The target is an esterase from Staphylococcus.

Target sequence: MIPYLRKCFNISQEHKDIGIGGVSLGGLFTLYTLLKDPETFGYYILISPSIWYPRFVEFMKQQEIIKQDKRIYWYVGEQEGRQHISIKQEMFTQTELGVGILNELMISENASFYYETNKRGNHEISYFKKYFARAIKKLF

Starting minibinder sequence: FSDDDLEVIVVDVPIEDEEENPSINKRLKEGNWVYIFRLDPEDPSRLIIHQIKISKRMRRQLDEDFVFN

Here is the predicted structure of the unmutated complex.
């Protein structure tokens, strides 16, 4: 996917004015792209990424320091996954772990990392629409 | 990638702090979607956003990295 996106959008190896974002699984893929290819995008919008995905947090612990300047917005609702009888119940807990790990990976003095939660936020599109719009305002 | 693997839709989104952004409200989807965005070079108060569907092949690659390893 990433090589194709570079060609489609005329992206060089590192491009501070181009961003990537996503919601849920798309959010997880966005976060994965940051970790595997930190040179392609300068802005990241992470709306409720599915961080409960098996072994994803362990994968994050193994990643190298991110030296590039990044502007990152990460949102999660604190009630997400609570009504599931599954690994999705761990959404907020795993998000807190992932946020902590990403903070440790981001060492640039010019990096911006915004993390927001909503105490009443569940896994519903209305919250995702709100916080995606807020992310745009925050990052630009 | 094949045409079935990528659905690209261009959306022009204002950068305003609103709870209800009509362009976002109309188009945002969870799941197998990513959004590639940049400032509109002719109007820096707006973003140009491409909505791209994650292919089954790309989803399978993610599964192979984390579920089966």
């Amino acid at each position: 996917m990433i090589p194709y996106l570079r060609k489609c959008f005329n992206i060089s190896q590192e491009h501070k004015d181009i961003g990537i974002g996503g919601v849920s699984l798309g959010g997880l893929f966005t976060l994965y792209t940051l970790l595997k290819d930190p040179e392609t995008f300068g802005y990241y919008i992470l709306i409720s990424p599915s961080i409960w995905y098996p072994r994803f947090v362990e994968f994050m612990k193994q990643q190298e320091i991110i030296k590039q300047d990044k502007r990152i917005y990460w949102y999660v609702g604190e009630q997400e996954g609570r009504q599931h009888i599954s690994i999705k119940q761990e959404m907020f807990t795993q998000t807190e772990l992932g946020v902590g790990i990403l903070n440790e990976l981001m060492i640039s003095e010019n990096a911006s990392f915004y993390y927001e939660t909503n105490k009443r936020g569940n896994h519903e599109i209305s919250y995702f629409k709100k916080y995606f719009a807020r992310a745009i305002k925050k990052l630009f | 990638f094949s045409d079935d693997d990528l659905e690209v839709i261009v959306v022009d989104v204002p950068i305003e702090d609103e709870e209800e952004n009509p362009s976002i409200n109309k188009r945002l989807k969870e799941g197998n979607w990513v959004y590639i965005f940049r400032l509109d070079p002719e109007d820096p108060s707006r973003l140009i956003i491409h909505q791209i569907k994650i292919s089954k092949r790309m989803r399978r690659q993610l599964d192979e990295d984390f579920v089966f390893n």

All structures and binding effects described here are predicted by computation, and none has been measured.

The first variant combines Tyr35→Phe and Phe66→Val. Tyr35, in the binder's second strand, makes a backbone hydrogen bond with target Gly21 and rests against target Gly21, Gly22 and Phe132. Phe66, in its second helix, touches target Tyr32, Tyr53, Phe56 and Phe59. The pair scores far above the start and becomes the template, the design on which further mutations are made. Phe35 keeps the tyrosine's contacts, while Val66 exchanges target Tyr53 for Arg55. Shedding a hydroxyl may suit nonpolar surroundings, and a smaller side chain may let the helix settle, but neither mutation can be credited alone.

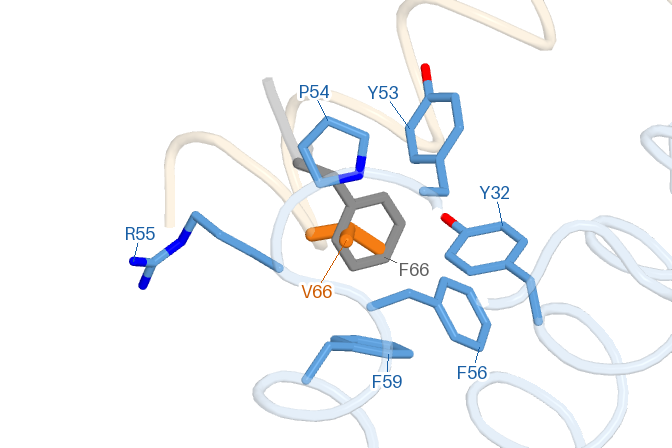
Phe66→Val near target Tyr32, Tyr53, Arg55, Phe56 and Phe59, with the old side chain gray, the new one orange and target residues blue. Dashes in these pictures mark polar contacts in a single prediction; the text goes by what most predictions agree on, which may be fewer bonds.

Val34→Thr and Arg38→Lys both alter the second strand, where Val34 touches target Met1 and Ile20, and Arg38 touches target Phe9 and Gln13. Predicted binding is weaker, so the template stays. Thr34 only grazes the target, and Lys38 lies against target Ile18. A polar group may be unwelcome at position 34, although the lysine could also contribute.

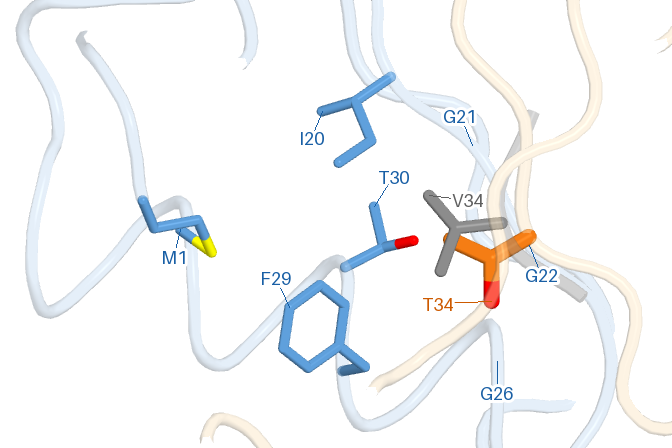
Val34→Thr with target Met1, Ile20, Gly26 and Phe29.

Phe35→Leu replaces the ring that lies over target Gly21, Gly22 and Phe132. The mutation is predicted to be neutral and is not kept. Leucine gives up the packing against the glycines but retains the backbone hydrogen bond and the contact with target Phe132, suggesting that an aromatic ring is dispensable here.

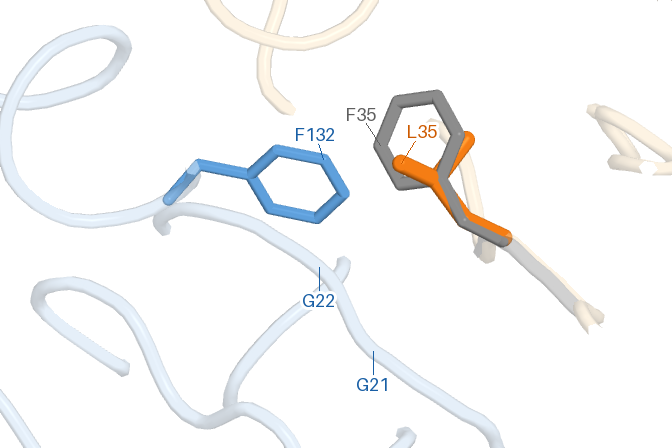
Phe35→Leu beside target Gly21, Gly22 and Phe132.

In the binder's second helix, Leu62→Trp enlarges a residue nestled among target Leu28, Phe29, Tyr32 and Tyr53. This variant scores below the template. Tryptophan keeps those partners and adds target Leu25, but binder Asp65 loses its salt bridge to target Lys36. The bulky ring may gain its extra contact by disturbing the neighboring turn of helix.

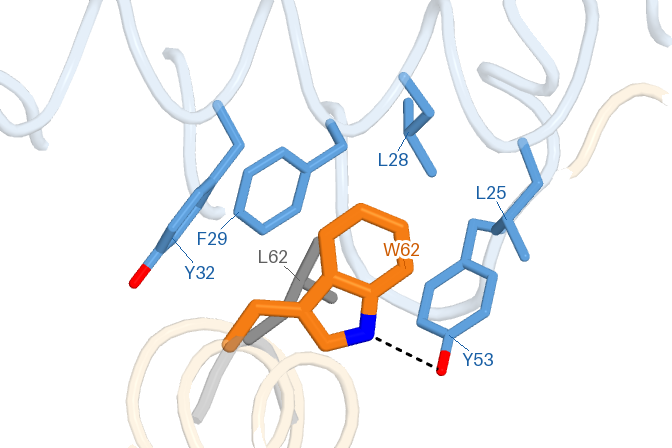
Leu62→Trp among target Leu25, Leu28, Phe29, Tyr32 and Tyr53.

Asp65→Val changes the residue that forms this salt bridge and also touches and hydrogen-bonds to target Tyr32. It is predicted to be deleterious. Valine contacts target Tyr32 and Phe59, but its side chain can make neither polar interaction, and nonpolar packing apparently does not compensate.

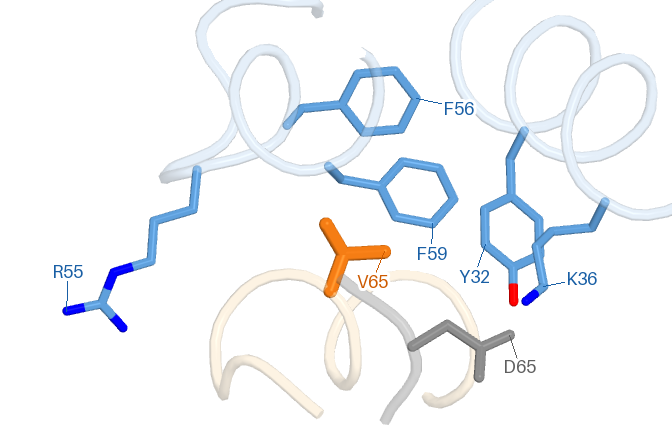
Asp65→Val near target Tyr32, Lys36 and Phe59.

In the binder's first helix, Ile24→Met alters a side chain that leans on target Phe132. Predicted binding is essentially unchanged, and the template keeps isoleucine. Methionine reaches the same ring, so either hydrophobic shape seems adequate.

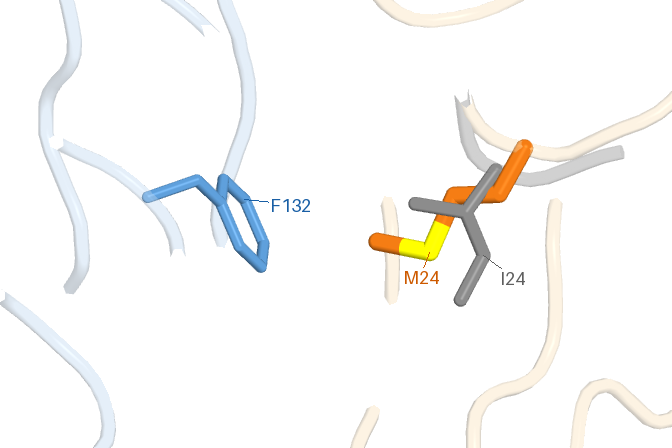
Ile24→Met beside target Phe132.

The next variant pairs Phe37→Trp with Val66→Tyr. Binder Phe37 makes a backbone hydrogen bond with target Gly19 and packs against target Gly19, Ile20, Ile45, Ile136 and Phe140, while Val66 meets target Tyr32, Arg55, Phe56 and Phe59. The pair is inferior by the score. Trp37 keeps most of its partners, trading target Ile136 for Gly21, but Tyr66 retains only target Phe59. Poor accommodation of a ring at position 66 would agree with the first variant, though neither comparison isolates that position.

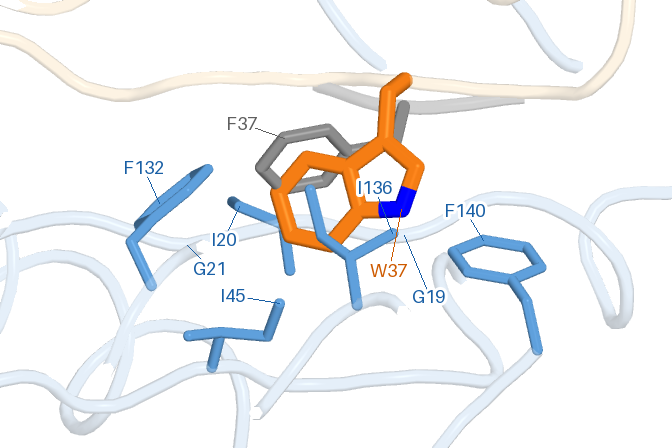
Phe37→Trp among target Gly19, Ile20, Ile45, Ile136 and Phe140.

Gly31→Phe adds a side chain to a binder loop residue whose backbone hydrogen-bonds with target Leu25 and Gly26. Predicted binding weakens. The ring reaches target Val23, Ser24, His123 and Phe128, yet the bond to target Leu25 disappears. Glycine allows close approaches and backbone angles that other residues resist, which may matter more here than added surface.

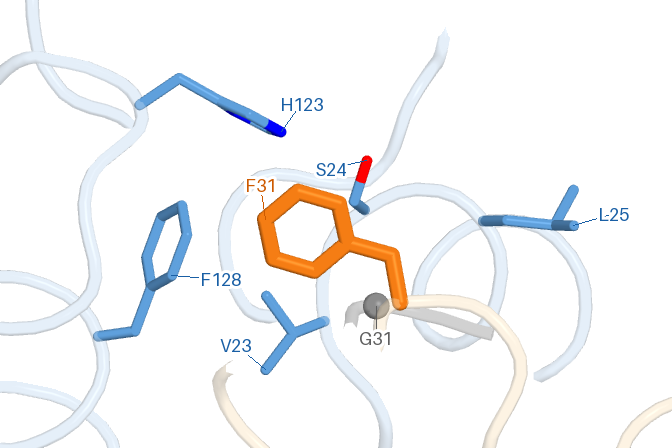
Gly31→Phe with target Val23, Ser24, Leu25, His123 and Phe128.

Leu28→Glu introduces a charge in the binder's first helix, where leucine touches target Val23, Lys129 and Phe132. The variant scores below the template. Despite the nearby lysine, glutamate finds no lasting partner. The likely cost is lost hydrophobic packing, since a carboxylate prefers water to a largely nonpolar patch.

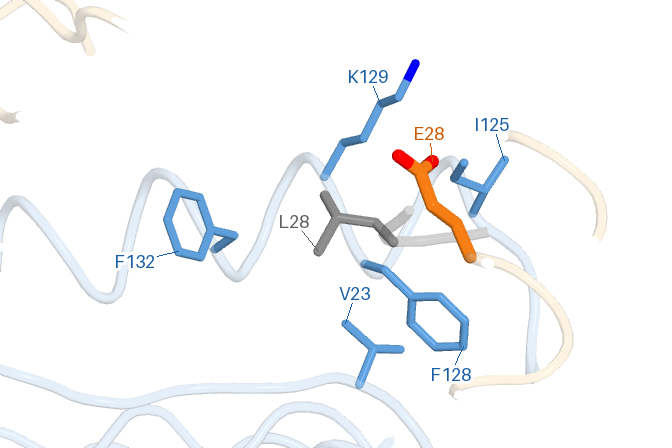
Binder Leu28→Glu near target Val23, Phe128, Lys129 and Phe132.

Val34→Gly removes the side chain that meets target Met1 and Ile20, and the accompanying Arg38→Tyr replaces the one that meets target Phe9 and Gln13. Together they are predicted to be deleterious. Gly34 merely brushes target Gly21 and Gly22, while Tyr38 rests on target Ile11 and Gln13. Glycine sacrifices packing and tends to destabilize strands, a plausible cause that cannot be separated from the tyrosine's effect.

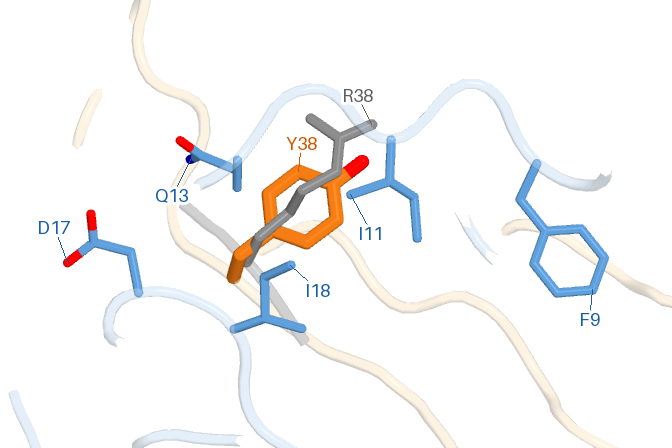
Arg38→Tyr with target Phe9, Ile11 and Gln13.

Val34→Phe and Phe35→Val swap two binder neighbors, the first touching target Met1 and Ile20, the second target Gly21, Gly22 and Phe132. By the score, the swap is inferior to the template. Phe34 contacts target Leu5, Ile20 and Gly26, and Val35 keeps its backbone bond but loses target Gly22. Adjacent strand side chains point in opposite directions, so the exchange probably puts bulk where it fits less well.

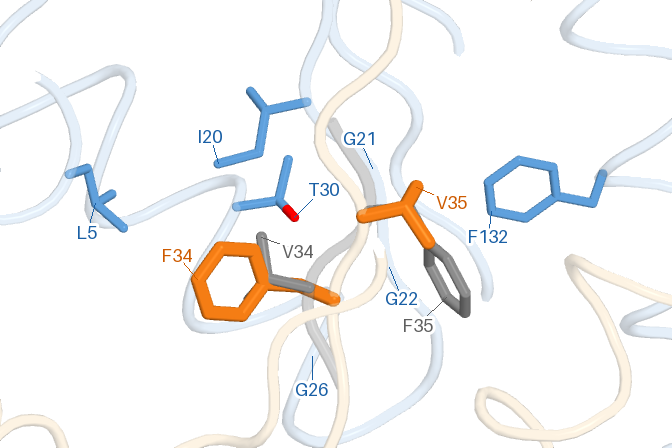
Val34→Phe and Phe35→Val among target Leu5, Ile20, Gly21, Gly22 and Phe132.

Phe35→Leu, at the site facing target Gly21, Gly22 and Phe132, now comes with Ile54→Lys, at a binder loop position that rests on target Leu25 and Phe29. Predicted binding is far weaker. Leu35 behaves as before, but Lys54 makes no stable contact and the binder shifts on the target. Because Phe35→Leu alone is neutral, the likely cause is the charge replacing a hydrophobic anchor at position 54.

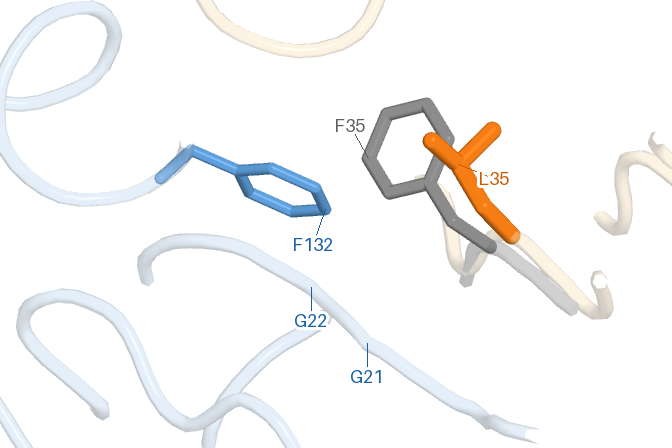
Phe35→Leu in the paired variant, with target Gly21, Gly22 and Phe132.

Glu18→Lys reverses the charge of a binder loop residue lying against target Ala133 and Ile136. It scores about level with the template and is not adopted. Lysine has no persistent contact with the target, which suggests that the glutamate's charge and packing contribute little overall.

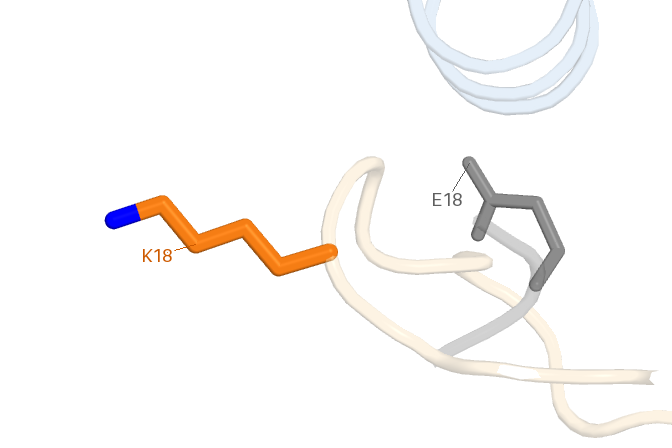
Glu18→Lys, with the old binder overlaid on the new pose and no target residue near enough to draw.

Phe37→Asp puts a small acid in place of the ring that contacts target Gly19, Ile20, Ile45, Ile136 and Phe140. The mutation is predicted to be strongly deleterious. Aspartate instead touches target Ile11 and hydrogen-bonds to target Ser12, and the backbone bond to target Gly19 is gone. The ring probably both fills a hydrophobic hollow and holds the paired strands together.

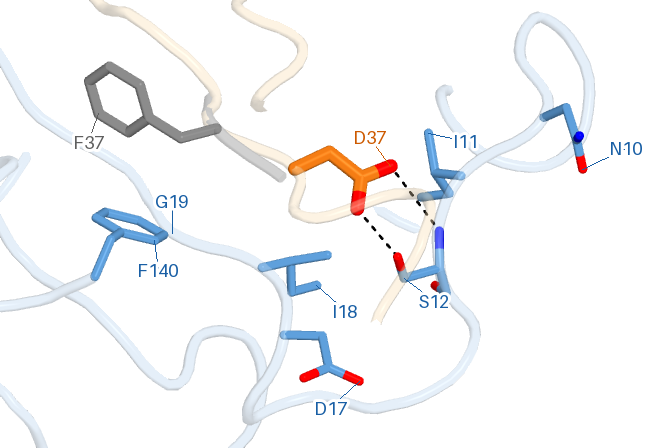
Phe37→Asp with target Ile11, Ser12, Gly19 and Phe140.

Another variant joins Trp33→Thr with Leu62→Phe. Binder Trp33 only skims target Gly21, Gly22, Val23 and Gly26, whereas Leu62 sits among target Leu28, Phe29, Tyr32 and Tyr53. The combination scores below the template. Thr33 remains peripheral, and Phe62 adds target Phe56 to the leucine's partners. These contacts do not explain the decline, although tryptophan at position 62 also scores lower.

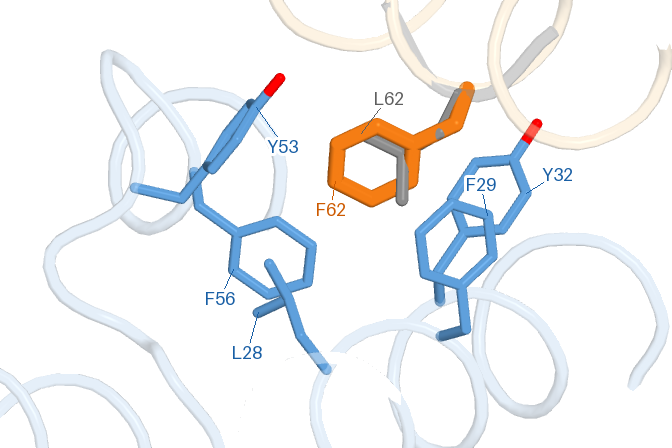
Leu62→Phe among target Leu28, Phe29, Tyr32, Tyr53 and Phe56.

Leu28→Val shortens the binder residue touching target Val23, Lys129 and Phe132, while Ile52→Phe enlarges a third-strand residue touching target Tyr4 and Leu5. Predicted binding is weaker than the template's. Val28 now meets target Val23, Ile125 and Phe128, and Phe52 meets target Leu5 and Phe9. Valine's shorter reach and poorer fit to helices may be responsible, but the new ring could share the blame.

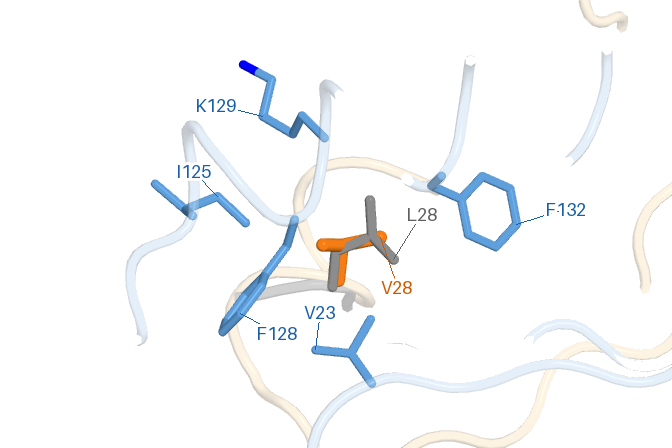
Binder Leu28→Val near target Val23, Ile125, Phe128, Lys129 and Phe132.

Asp3→Val alters a binder loop residue next to target Tyr4, and Leu62→Arg alters the helix residue surrounded by target Leu28, Phe29, Tyr32 and Tyr53. The pair scores far below the template. The binder repositions, leaving Arg62 without a steady partner, while Val3 lands on target Phe29 and Tyr32. This patch may reject the charge and take the more hydrophobic N-terminus instead, so both mutations could be involved.

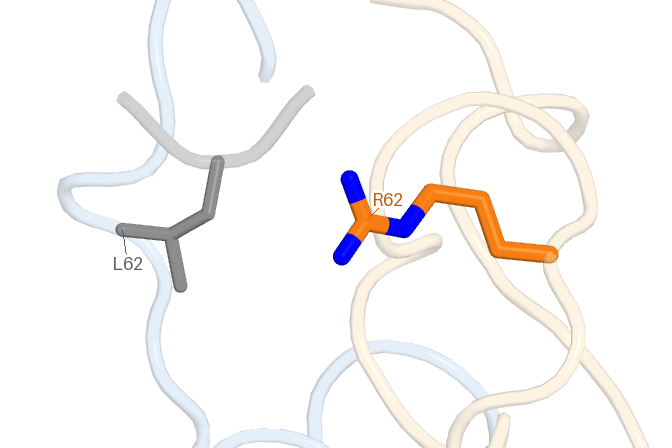
Leu62→Arg, with the old binder superimposed on the new pose and no target residue within drawing range.

Glu18→Val places a small hydrophobic side chain at the loop position facing target Ala133 and Ile136. It is predicted to be beneficial, and this variant becomes the template. Valine packs against target Phe132 and Ala133. Nearby, binder Glu19 gains contacts with target Lys129 and Lys130, and binder Glu20 forms a salt bridge with target Lys129. Since lysine at position 18 is neutral, the gain probably reflects nonpolar packing and a better-seated loop more than removal of the negative charge.

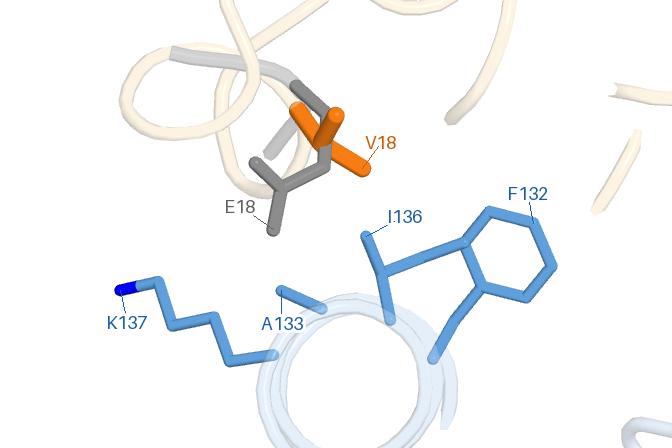
Glu18→Val beside target Phe132, Ala133, Ile136 and Lys137.

The best design overall carries Glu18→Val, Tyr35→Phe and Phe66→Val. It scores far above the start, and its interface is predicted with confidence.

Final sequence: FSDDDLEVIVVDVPIEDVEENPSINKRLKEGNWVFIFRLDPEDPSRLIIHQIKISKRMRRQLDEDVVFN

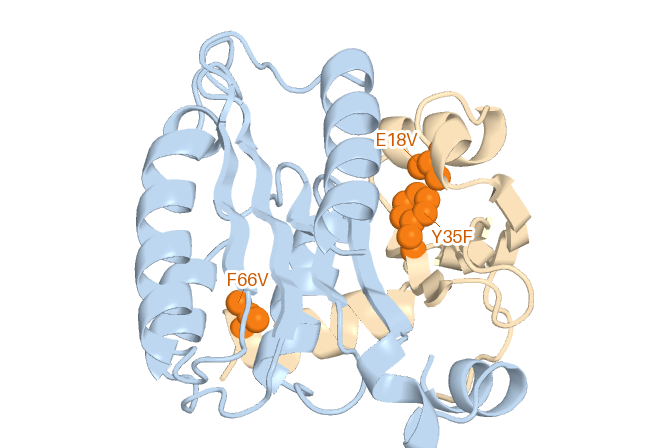
The final complex, with the target pale blue, the binder pale orange and the side chains that differ from the start as orange spheres.

The predictions favor a binder that lays a strand alongside target Gly19 and Gly21 and surrounds this backbone pairing with hydrophobic side chains. On the binder, that means phenylalanine at position 37, reaching target Ile45, Ile136 and Phe140, with phenylalanine or leucine at 35 and probably valine at 34. Glycine at 31 preserves the backbone bonds of the preceding loop.

On either side, the favored binder has Leu28, Val18 and isoleucine or methionine at 24 around target Phe132, and Ile54 and Leu62 against target Phe29. Binder position 66 appears to suit a compact valine, while 65 is best left as aspartate, bonded to target Tyr32 and Lys36.

The predictions disfavor charges at binder positions 28 and 37 and, on the evidence of paired mutations, at 54 and 62. They also disfavor bulky rings at 31 and 62, even when those rings touch more of the target.